Researcher: The target is a bacterial ankyrin repeat domain-containing protein, with this sequence: MSRNDDMVKAGFENTLNYACATKNLNNIRNYLKNIKATILNKKCGYFGTPLHIACEDGALDIVKMLVEAGADLDIRNTVQETPFLWALHHKNESIALYLLENGANIHAVGCKKESALFISADKCSGTMTQFLIDQGLDVNQLASAKMNALEWTTSSGNVEGAKVLIENGIDIDYITPAFWWACRRNHKDLAAFLLSKGADISCVYKDKCELLIYICLNEYADVIKLLTDNNVDFGIKVKFNKNFIKFDGSPLERAIELNQRKIVEIITSR

The starting design is a 69-residue minibinder: SDEEKRERKRREIEEMVRHVVKELTKQGGFKAPSEEEIEEAIDELMELIDDGPFTFYQVAKLFLKIVGR

Predicted structure:
């Protein structure tokens, strides 16, 4: 069921929010005549404000209409993101830039204190990420629990964002943990890139080879090939007992026992 | 410790889930899940979301999918 169908089911079909969701420009213009701020900035459930909907959908013409009508540029949606952050989250970079040109707060942070740089490095082009750095956002600013922007790129596996962060002075100590997570999340190209930038590949053996066991269990063939091509030993014997997995042997032996023929071939053909 | 990290993750997910429920219930058009349904959804989210970086959007999207079945 589409978002727009869900809005009708929830009873939101007679709102500015729905007019924006369906891109009904005549309806939008009618709502914007003598509009009250309470209607202009109203949230409709998890669908957000009219401005959030337009930002999500990449509808720059509607964004302009709402901003010219006086929409609150820094109002937060249900997940506590501003329209500017929401545009970045949905890869709508031209809308993000338009909002900044009209006074949106570039320093807005998400609920974990992650800056626009975190979101851009994960979701957006290297050009957008470089722009935010050029505007003074700190590459090494930490979010809650000491999360850093390079680790954040492991969510989407964004090589361009990681490249820009590294070229602009990300702390080199963040590279190895990001490599580990790139492998764990099956992002072979990001893992390969981080390895080329000095990730310590021996990290894959930490915690009784938990990573190697996990990627074999999930048959992440491209990551496994990357690691075997870099001389990672899947034959190391471990005694593993975590997450209801009890195992005494090597990741390779477990793959053989589970009849995981493709990854066994990758590991053993070297 | 790993147990401390997992307990913090659960606390964060629960806070995010309860914020979503509160905001959506206030705005109308949302049938609030029972406390039992919320706790079961949080348990499922703990399994679906690994211990690495995660966003509020990821949690909200998954939560709404779980309870909207």
């Amino acid at each position: 069921m589409s978002r727009n169908d869900d809005m009708v089911k929830a009873g939101f079909e007679n709102t500015l929010n729905y007019a924006c969701a369906t891109k009904n420009l005549n309806n939008i213009r009618n709502y914007l005549k003598n509009i009250k701020a309470t209607i202009l900035n109203k949230k409709c459930g998890y669908f957000g404000t009219p401005l959030h909907i337009a930002c999500e959908d990449g509808a720059l013409d509607i964004v302009k209409m709402l901003v010219e009508a006086g929409a609150d540029l820094d109002i937060r949606n249900t997940v506590q993101e501003t329209p500017f952050l929401w545009a970045l989250h949905h890869k709508n970079e031209s809308i993000a830039l338009y909002l900044l040109e009209n006074g949106a707060n570039i320093h807005a942070v998400g609920c974990k204190k992650e800056s626009a740089l975190f979101i851009s490095a994960d979701k957006c082009s290297g050009t957008m990420t470089q722009f935010l750095i050029d505007q003074g956002l700190d590459v090494n600013q930490l979010a809650s629990a000491k999360m850093n922007a390079l680790e954040w790129t492991t969510s989407s596996g964004n090589v361009e964002g990681a490249k820009v962060l590294i070229e602009n002075g990300i702390d080199i100590d963040y590279i190895t943990p990001a490599f580990w997570w790139a492998c764990r999340r099956n992002h072979k190209d990001l893992a390969a890139f981080l390895l080329s930038k000095g990730a310590d590949i021996s990290c894959v053996y930490k915690d009784k080879c938990e990573l190697l066991i996990y990627i074999c269990l999930n048959e992440y063939a491209d990551v496994i090939k990357l690691l075997t091509d870099n001389n990672v030993d899947f034959g190391i014997k471990v005694k593993f007992n975590k997450n209801f997995i009890k195992f005494d042997g090597s990741p390779l032996e477990r793959a053989i026992e589970l009849n995981q023929r493709k990854i066994v071939e990758i590991i053993t053909s070297r | 410790s790993d147990e401390e990290k997992r307990e913090r993750k659960r606390r964060e997910i629960e806070e995010m889930v309860r914020h979503v429920v509160k905001e959506l219930t206030k705005q109308g058009g949302f049938k609030a899940p029972s406390e039992e349904e919320i706790e079961e959804a949080i348990d499922e989210l703990m399994e679906l979301i690994d211990d690495g970086p995660f966003t509020f959007y990821q949690v909200a999207k998954l939560f709404l999918k779980i309870v909207g079945r």

Where do they meet?

Modeller: The binder's first helix lies along target loops carrying Lys43, Gly45, Tyr46, Thr78 and Lys112. The binder loop spanning Asp50 to Thr55 reaches the target's Lys112, Glu151, Trp152, Trp181, Arg184 and Arg185. Its third helix meets target residues including Tyr46, Val79, Trp86 and His89. All the structures and effects we discuss are computed predictions, untested by experiment.

Researcher: What does His19→Thr/Leu24→Met do to the binder?

Modeller: It is predicted to diminish binding sharply. Both positions are in the first helix, where His19 hydrogen-bonds to the backbone of target Thr78 and touches Gln80, while Leu24 rests on target Gly45 and Tyr46. Threonine may be too short to make that bond, but the new design has no reliable placement, and the two effects cannot be separated.

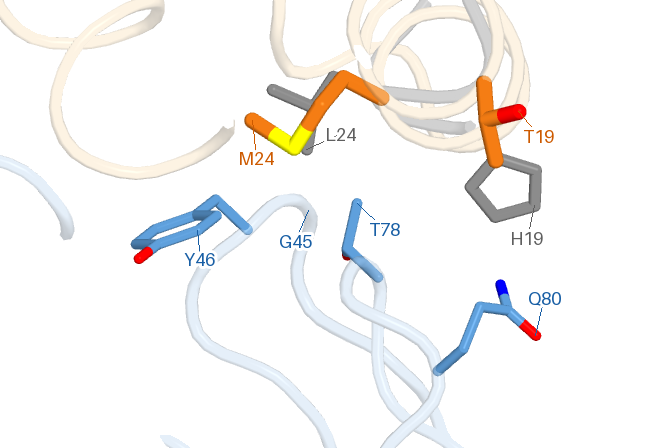
Binder changes His19→Thr/Leu24→Met beside target Gly45, Tyr46, Thr78 and Gln80, with old side chains gray, new ones orange and target residues blue. Here and below, any dashes link polar atoms that lie close in one sampled model; the text goes by what most predictions agree on, which may be fewer bonds.

Researcher: How about Gln27→His/Thr55→Arg?

Modeller: The calculation strongly disfavors it and finds no convincing binding mode. These are binder loop residues: Gln27 touches target Lys43 and hydrogen-bonds to the backbone of Gly45, and Thr55 sits against target Trp152. Histidine may miss that bond, or the long, charged arginine may not fit where threonine does.

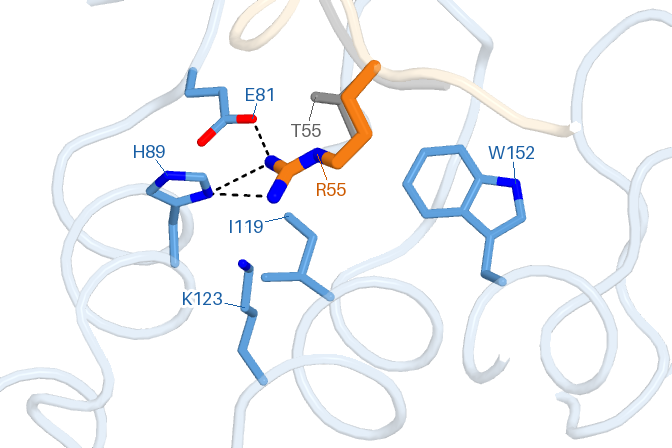
Binder Thr55→Arg near target His89, Lys123 and Trp152.

Researcher: And Leu24→Phe/Tyr57→Gln?

Modeller: Predicted binding is greatly reduced, with no dependable pose. Tyr57, in the binder's third helix, lies against target Trp86 and His89, and glutamine gives up its broad aromatic face. Phenylalanine could also crowd target Gly45 and Tyr46. Either might be responsible.

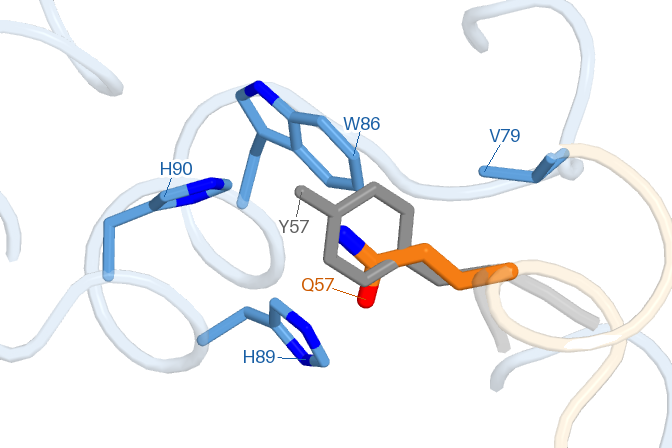
Binder Tyr57→Gln near target Val79, Trp86, His89 and His90.

Researcher: What happens with Thr55→Ser alone?

Modeller: It is expected to help, and this becomes the working design. Serine keeps the hydroxyl, drops a methyl group and still contacts target Trp152. An unbranched side chain may let the binder loop settle more easily, though the contacts themselves don't explain the gain.

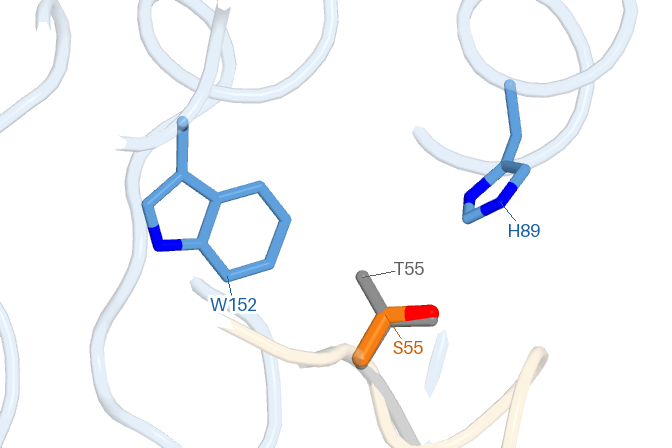
Binder Thr55→Ser beside target His89 and Trp152.

Researcher: With Ser55 in place, what about Asp50→Asn?

Modeller: That is predicted to destabilize the complex severely, leaving its arrangement uncertain. In the binder loop, Asp50 rests on target Trp181 and forms salt bridges with Arg184 and Arg185. Asparagine is nearly the same size but neutral, so the negative charge is probably what this basic patch needs.

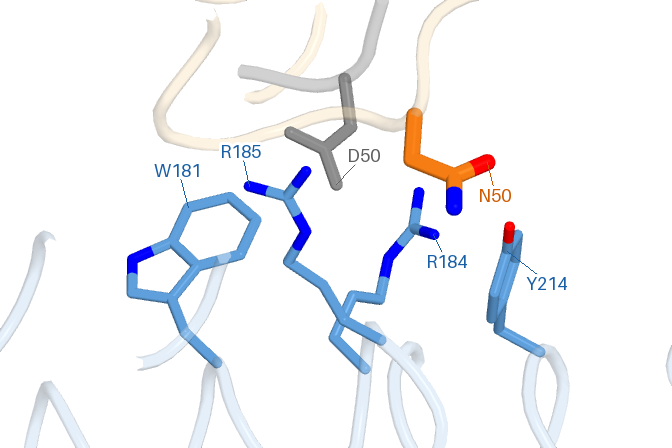
Binder Asp50→Asn near target Trp181, Arg184 and Arg185.

Researcher: How does Phe54→Leu fare?

Modeller: It is expected to hurt badly. Phe54, in the same loop, lies against target Lys112 and hydrogen-bonds to it through the backbone. Leucine could in principle keep a backbone bond, yet no trustworthy pose emerges. I infer that the ring matters, perhaps as a flat surface for the lysine's hydrocarbon chain.

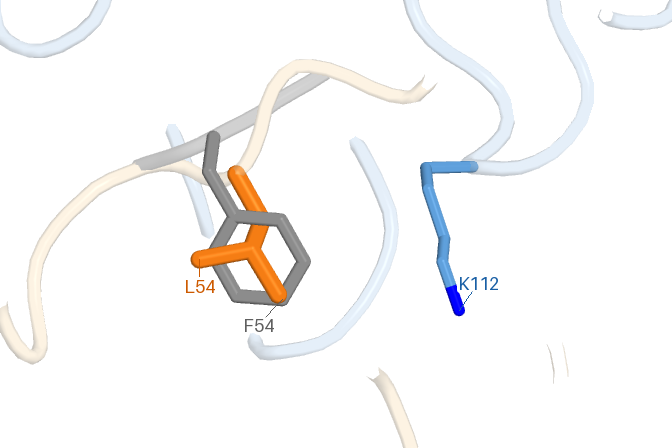
Binder Phe54→Leu beside target Lys112.

Researcher: What is the effect of Glu23→Ser/Tyr57→Phe?

Modeller: Predicted binding falls steeply, and the binder cannot be placed with confidence. Glu23, in the first helix, only grazes target Thr78. Phenylalanine keeps the ring that Tyr57 sets against target Trp86 and His89, but lacks the hydroxyl. The loss could come from the missing charge, the missing hydroxyl or both.

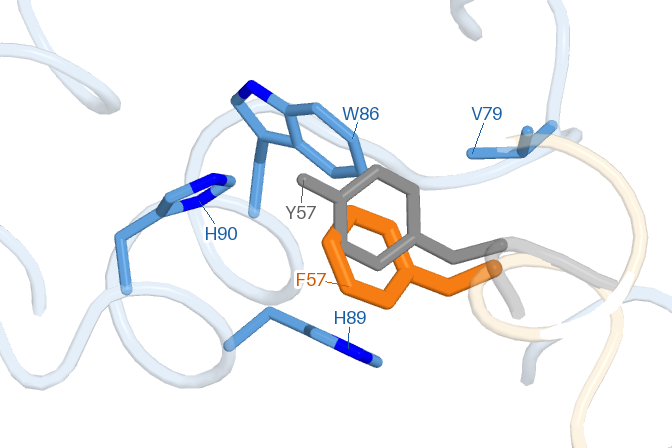
Binder Tyr57→Phe near target Trp86, His89 and His90.

Researcher: Consider Asp51→Thr/Phe54→Met.

Modeller: The pair is heavily disfavored by the calculation, with no well-defined complex. Binder Asp51 has only a glancing contact with target Trp181, while methionine removes the ring beside target Lys112. That agrees with the leucine result at 54, although losing the acid at 51 may contribute.

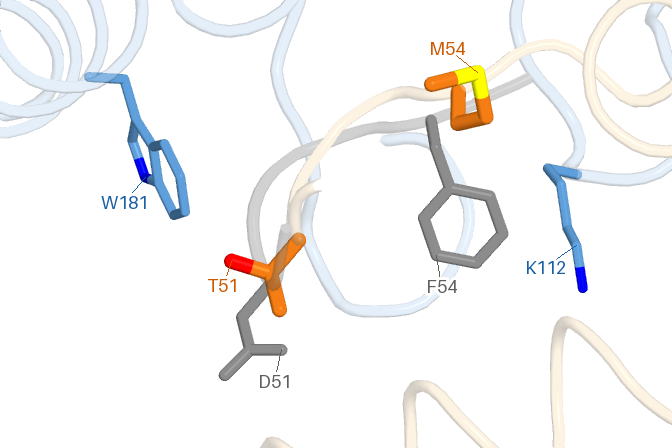
Binder Asp51→Thr/Phe54→Met with target Lys112 and Trp181.

Researcher: What about Leu24→Met/Ala60→Tyr?

Modeller: This is predicted to boost binding, and both changes enter the working design. Ala60, in the third helix, scarcely reaches target Val79. Tyrosine extends to target Tyr46, Thr78 and Val79 and hydrogen-bonds to the Tyr46 backbone, plausibly filling unused space. Met24 keeps the contact with Tyr46 but leaves Gly45. Nearby, binder Glu23 gains a salt bridge to target Lys43, while binder Gln27 loses its bond to Gly45.

Neither change is isolated here. Since methionine is accommodated at 24, however, His19→Thr becomes the likelier cause of the earlier loss.

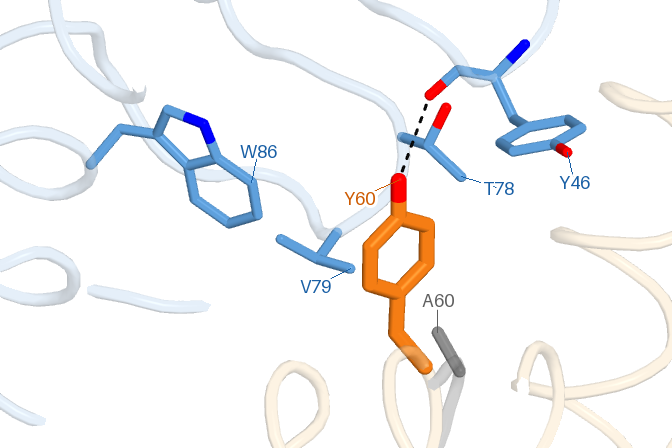
Binder Ala60→Tyr among target Tyr46, Thr78, Val79 and Trp86.

Researcher: Next, Gly52→Asn?

Modeller: It is expected to hurt a great deal, and no credible pose remains. Binder Gly52 just brushes target Trp181 and Arg185, so direct contacts explain little. Glycine may allow a backbone turn or close approach that positions its loop neighbours Asp50 and Pro53.

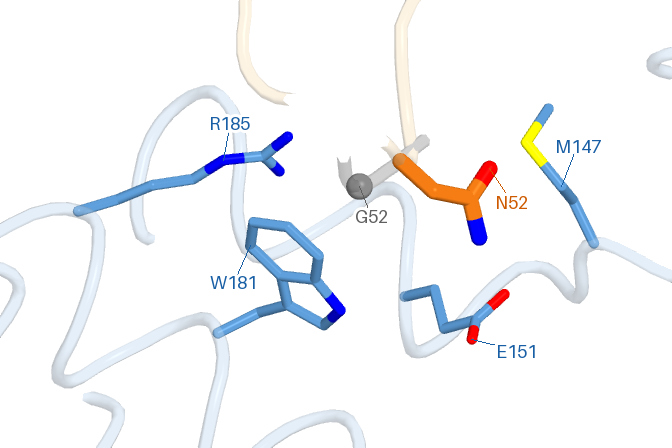
Binder Gly52→Asn near target Met147, Glu151, Trp181 and Arg185.

Researcher: And Glu23→Asp/Lys26→Met?

Modeller: Predicted binding is improved, so both are carried into the working design. The shorter Asp23 keeps the salt bridge to target Lys43, adds a hydrogen bond to Thr78 and now touches Gly45. Lys26, in the loop after the first helix, has no lasting target contact, whereas methionine settles against target Lys43 and Gly45. Removing a positive charge near that lysine may also help. Binder Phe30 gains contact with target Lys9, and binder Phe56 with Thr78. The credit belongs to the pair.

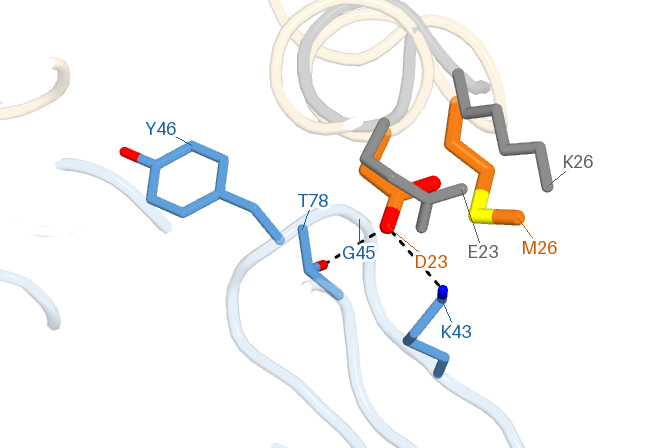
Binder Glu23→Asp/Lys26→Met beside target Lys43, Gly45, Tyr46 and Thr78.

Researcher: What does Phe54→Tyr do?

Modeller: Predicted binding is essentially unchanged, and the working design keeps phenylalanine. Tyrosine preserves both the packing and the backbone bond with target Lys112, which binder Met16 now touches too. Taken with leucine and methionine, this suggests that position 54 needs an aromatic ring, with little to gain from a hydroxyl.

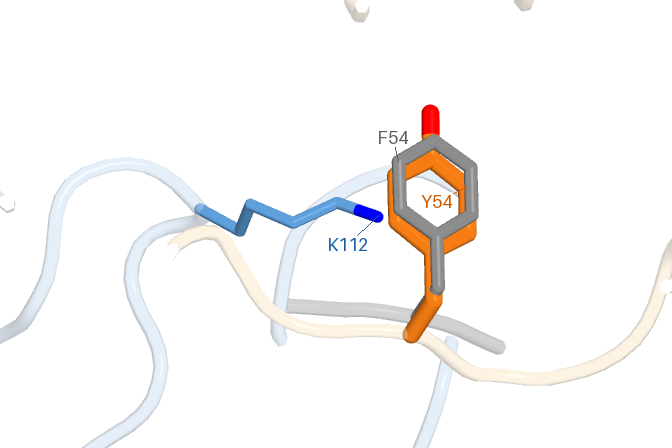
Binder Phe54→Tyr beside target Lys112.

Researcher: How about Glu12→Arg/Phe56→Leu?

Modeller: Together they are predicted to destabilize the complex substantially. Glu12, in the binder's first helix, forms a salt bridge with target Lys112, and arginine replaces that attraction with neighbouring positive charges. In the third helix, Phe56 covers target Thr78, Val79 and Cys111, while leucine touches Cys111 and Lys112 instead. Binder Met26 also loses its hold on target Lys43 and Gly45. Both repulsion and poorer packing are plausible causes.

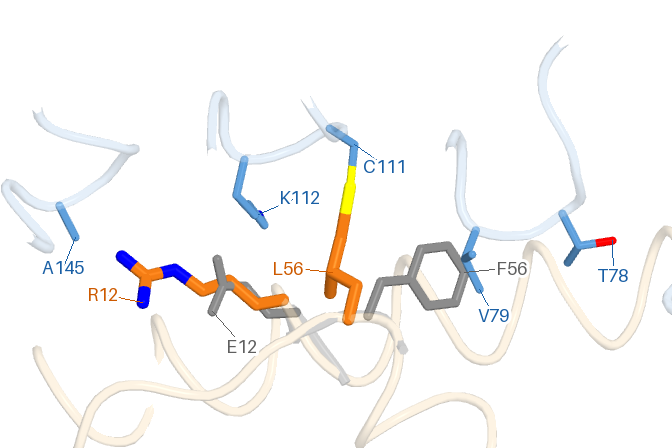
Binder Glu12→Arg/Phe56→Leu near target Thr78, Val79, Cys111 and Lys112.

Researcher: And Pro53→Asp/Tyr60→Phe?

Modeller: The calculation disfavors this by a wide margin. Binder Pro53 nestles against target Glu151 and Trp152. Aspartate keeps the backbone bond to target Arg185, but trades that packing for contact with Met147 and puts a negative charge near Glu151. Phe60 still meets target Tyr46, Thr78 and Val79, but loses the hydrogen bond and the contact Tyr60 has with Trp86 in the working design. The charge clash looks suspect, though it isn't isolated.

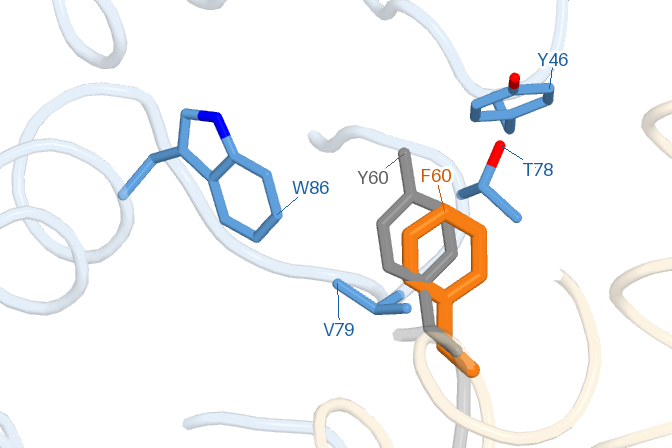
Binder Tyr60→Phe among target Tyr46, Thr78, Val79 and Trp86.

Researcher: What of Tyr60→Leu by itself?

Modeller: Predicted binding stays about level, and Tyr60 remains in the working design. Leucine retains only the contact with target Val79, and binder Val20, Met26 and Phe30 each lose some packing. The contacts don't explain why this costs so little. It suggests that neither the ring nor the hydrogen bond at 60 is essential in this background.

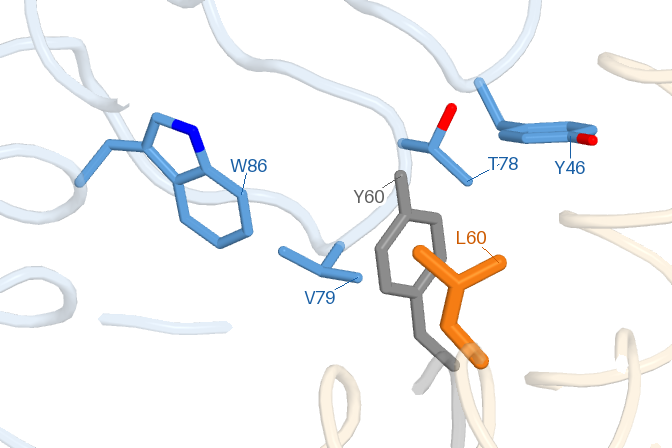
Binder Tyr60→Leu near target Tyr46, Thr78, Val79 and Trp86.

Researcher: How does Gly52→Ala/Tyr60→Phe compare with the working design?

Modeller: Predicted binding is reduced. Ala52, like glycine, only skims target Trp181 and Arg185, and Phe60 again lacks the bond to target Tyr46 and the Trp86 contact. Binder Tyr57 also loses a hydrogen bond to target His90, and binder Arg69 leaves Tyr46. Because leucine is tolerated at 60, the added methyl at 52 may be to blame, but phenylalanine cannot be cleared. The steeper drop with Pro53→Asp/Tyr60→Phe points to a cost from that aspartate.

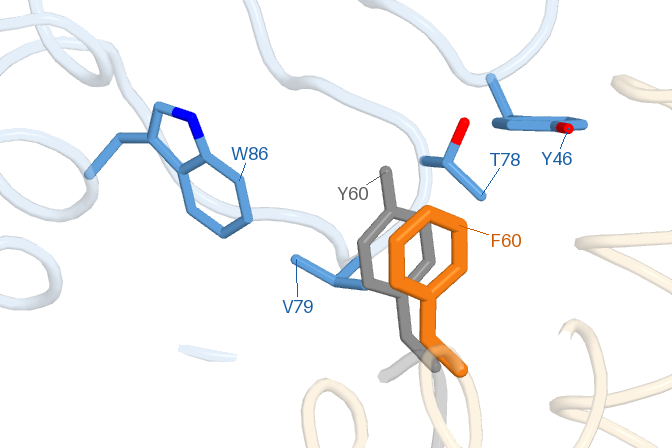
Binder Tyr60→Phe beside target Tyr46, Thr78, Val79 and Trp86.

Researcher: What happens with Val20→Ala/Tyr60→Asp?

Modeller: It is predicted to diminish binding drastically, with no reliable pose. Val20, in the binder's first helix, touches target Thr78, and alanine has less reach. Aspartate at 60 would put a charge among target Tyr46, Val79 and Trp86, where nonpolar leucine is acceptable. Burying that charge is probably costly, though the smaller residue at 20 may share the blame.

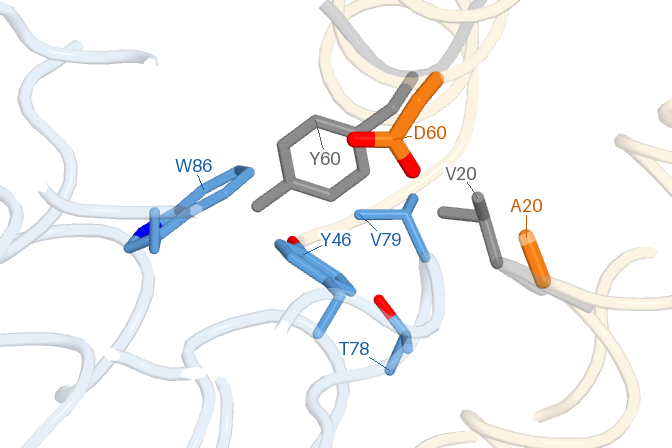
Binder Val20→Ala/Tyr60→Asp near target Tyr46, Thr78, Val79 and Trp86.

Researcher: And Phe56→Leu/Leu64→Lys?

Modeller: That is expected to hurt considerably. Leu56 again gives up target Thr78 and Val79 in favor of Lys112, and binder Met26 again comes away from target Lys43 and Gly45. Lys64, in the third helix, touches target Tyr46 as leucine does, though it adds a charge. The repeated pattern implicates the loss of Phe56, but that change never appears alone.

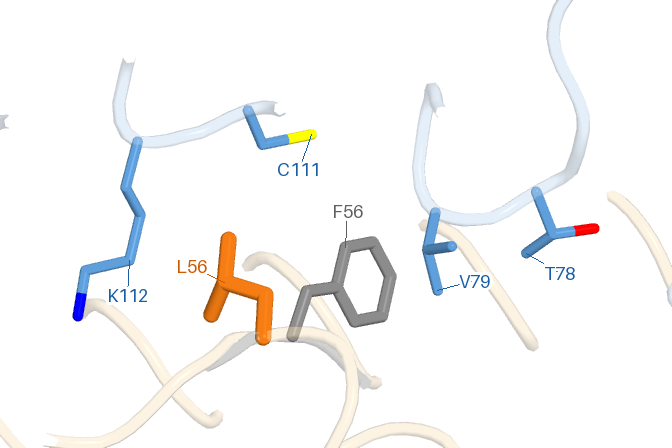
Binder Phe56→Leu near target Thr78, Val79, Cys111 and Lys112.

Researcher: Which design comes out best overall?

Modeller: The one carrying Glu23→Asp/Leu24→Met/Lys26→Met/Thr55→Ser/Ala60→Tyr. Its predicted binding is far better than the starting design's, and its interface is modelled with confidence.

Its sequence is: SDEEKRERKRREIEEMVRHVVKDMTMQGGFKAPSEEEIEEAIDELMELIDDGPFSFYQVYKLFLKIVGR

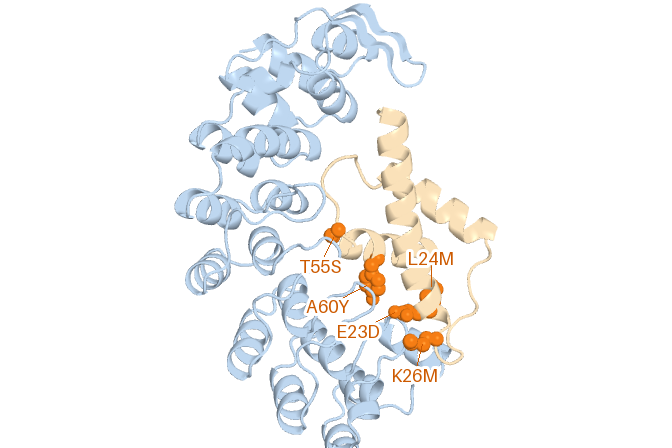
The whole final complex, with the target pale blue, the binder pale orange and side chains that differ from the start as orange spheres.

Researcher: So what does this target want from a binder?

Modeller: The clearest predicted preferences lie in the binder loop leading into the third helix: an acid at 50 facing target Arg185, glycine at 52, an aromatic ring at 54 against target Lys112, and a small serine at 55 beside target Trp152. Position 60 accepts tyrosine or leucine next to target Val79.

On the less direct evidence of paired changes, the predictions favor Pro53 against target Trp152, Phe56 across target Thr78, Val79 and Cys111, and Tyr57 against target Trp86, His89 and His90. In and just after the first helix, they favor Glu12 opposite target Lys112, His19 and Val20 at target Thr78, and Asp23 with Met26 at target Lys43.

The changes to avoid, by these predictions, are neutralizing binder position 50, adding a side chain at 52 and removing the ring at 54 or probably 56. Charges also look risky where they meet a like charge, as at target Lys112 and Glu151, or sit in the largely nonpolar patch around binder position 60.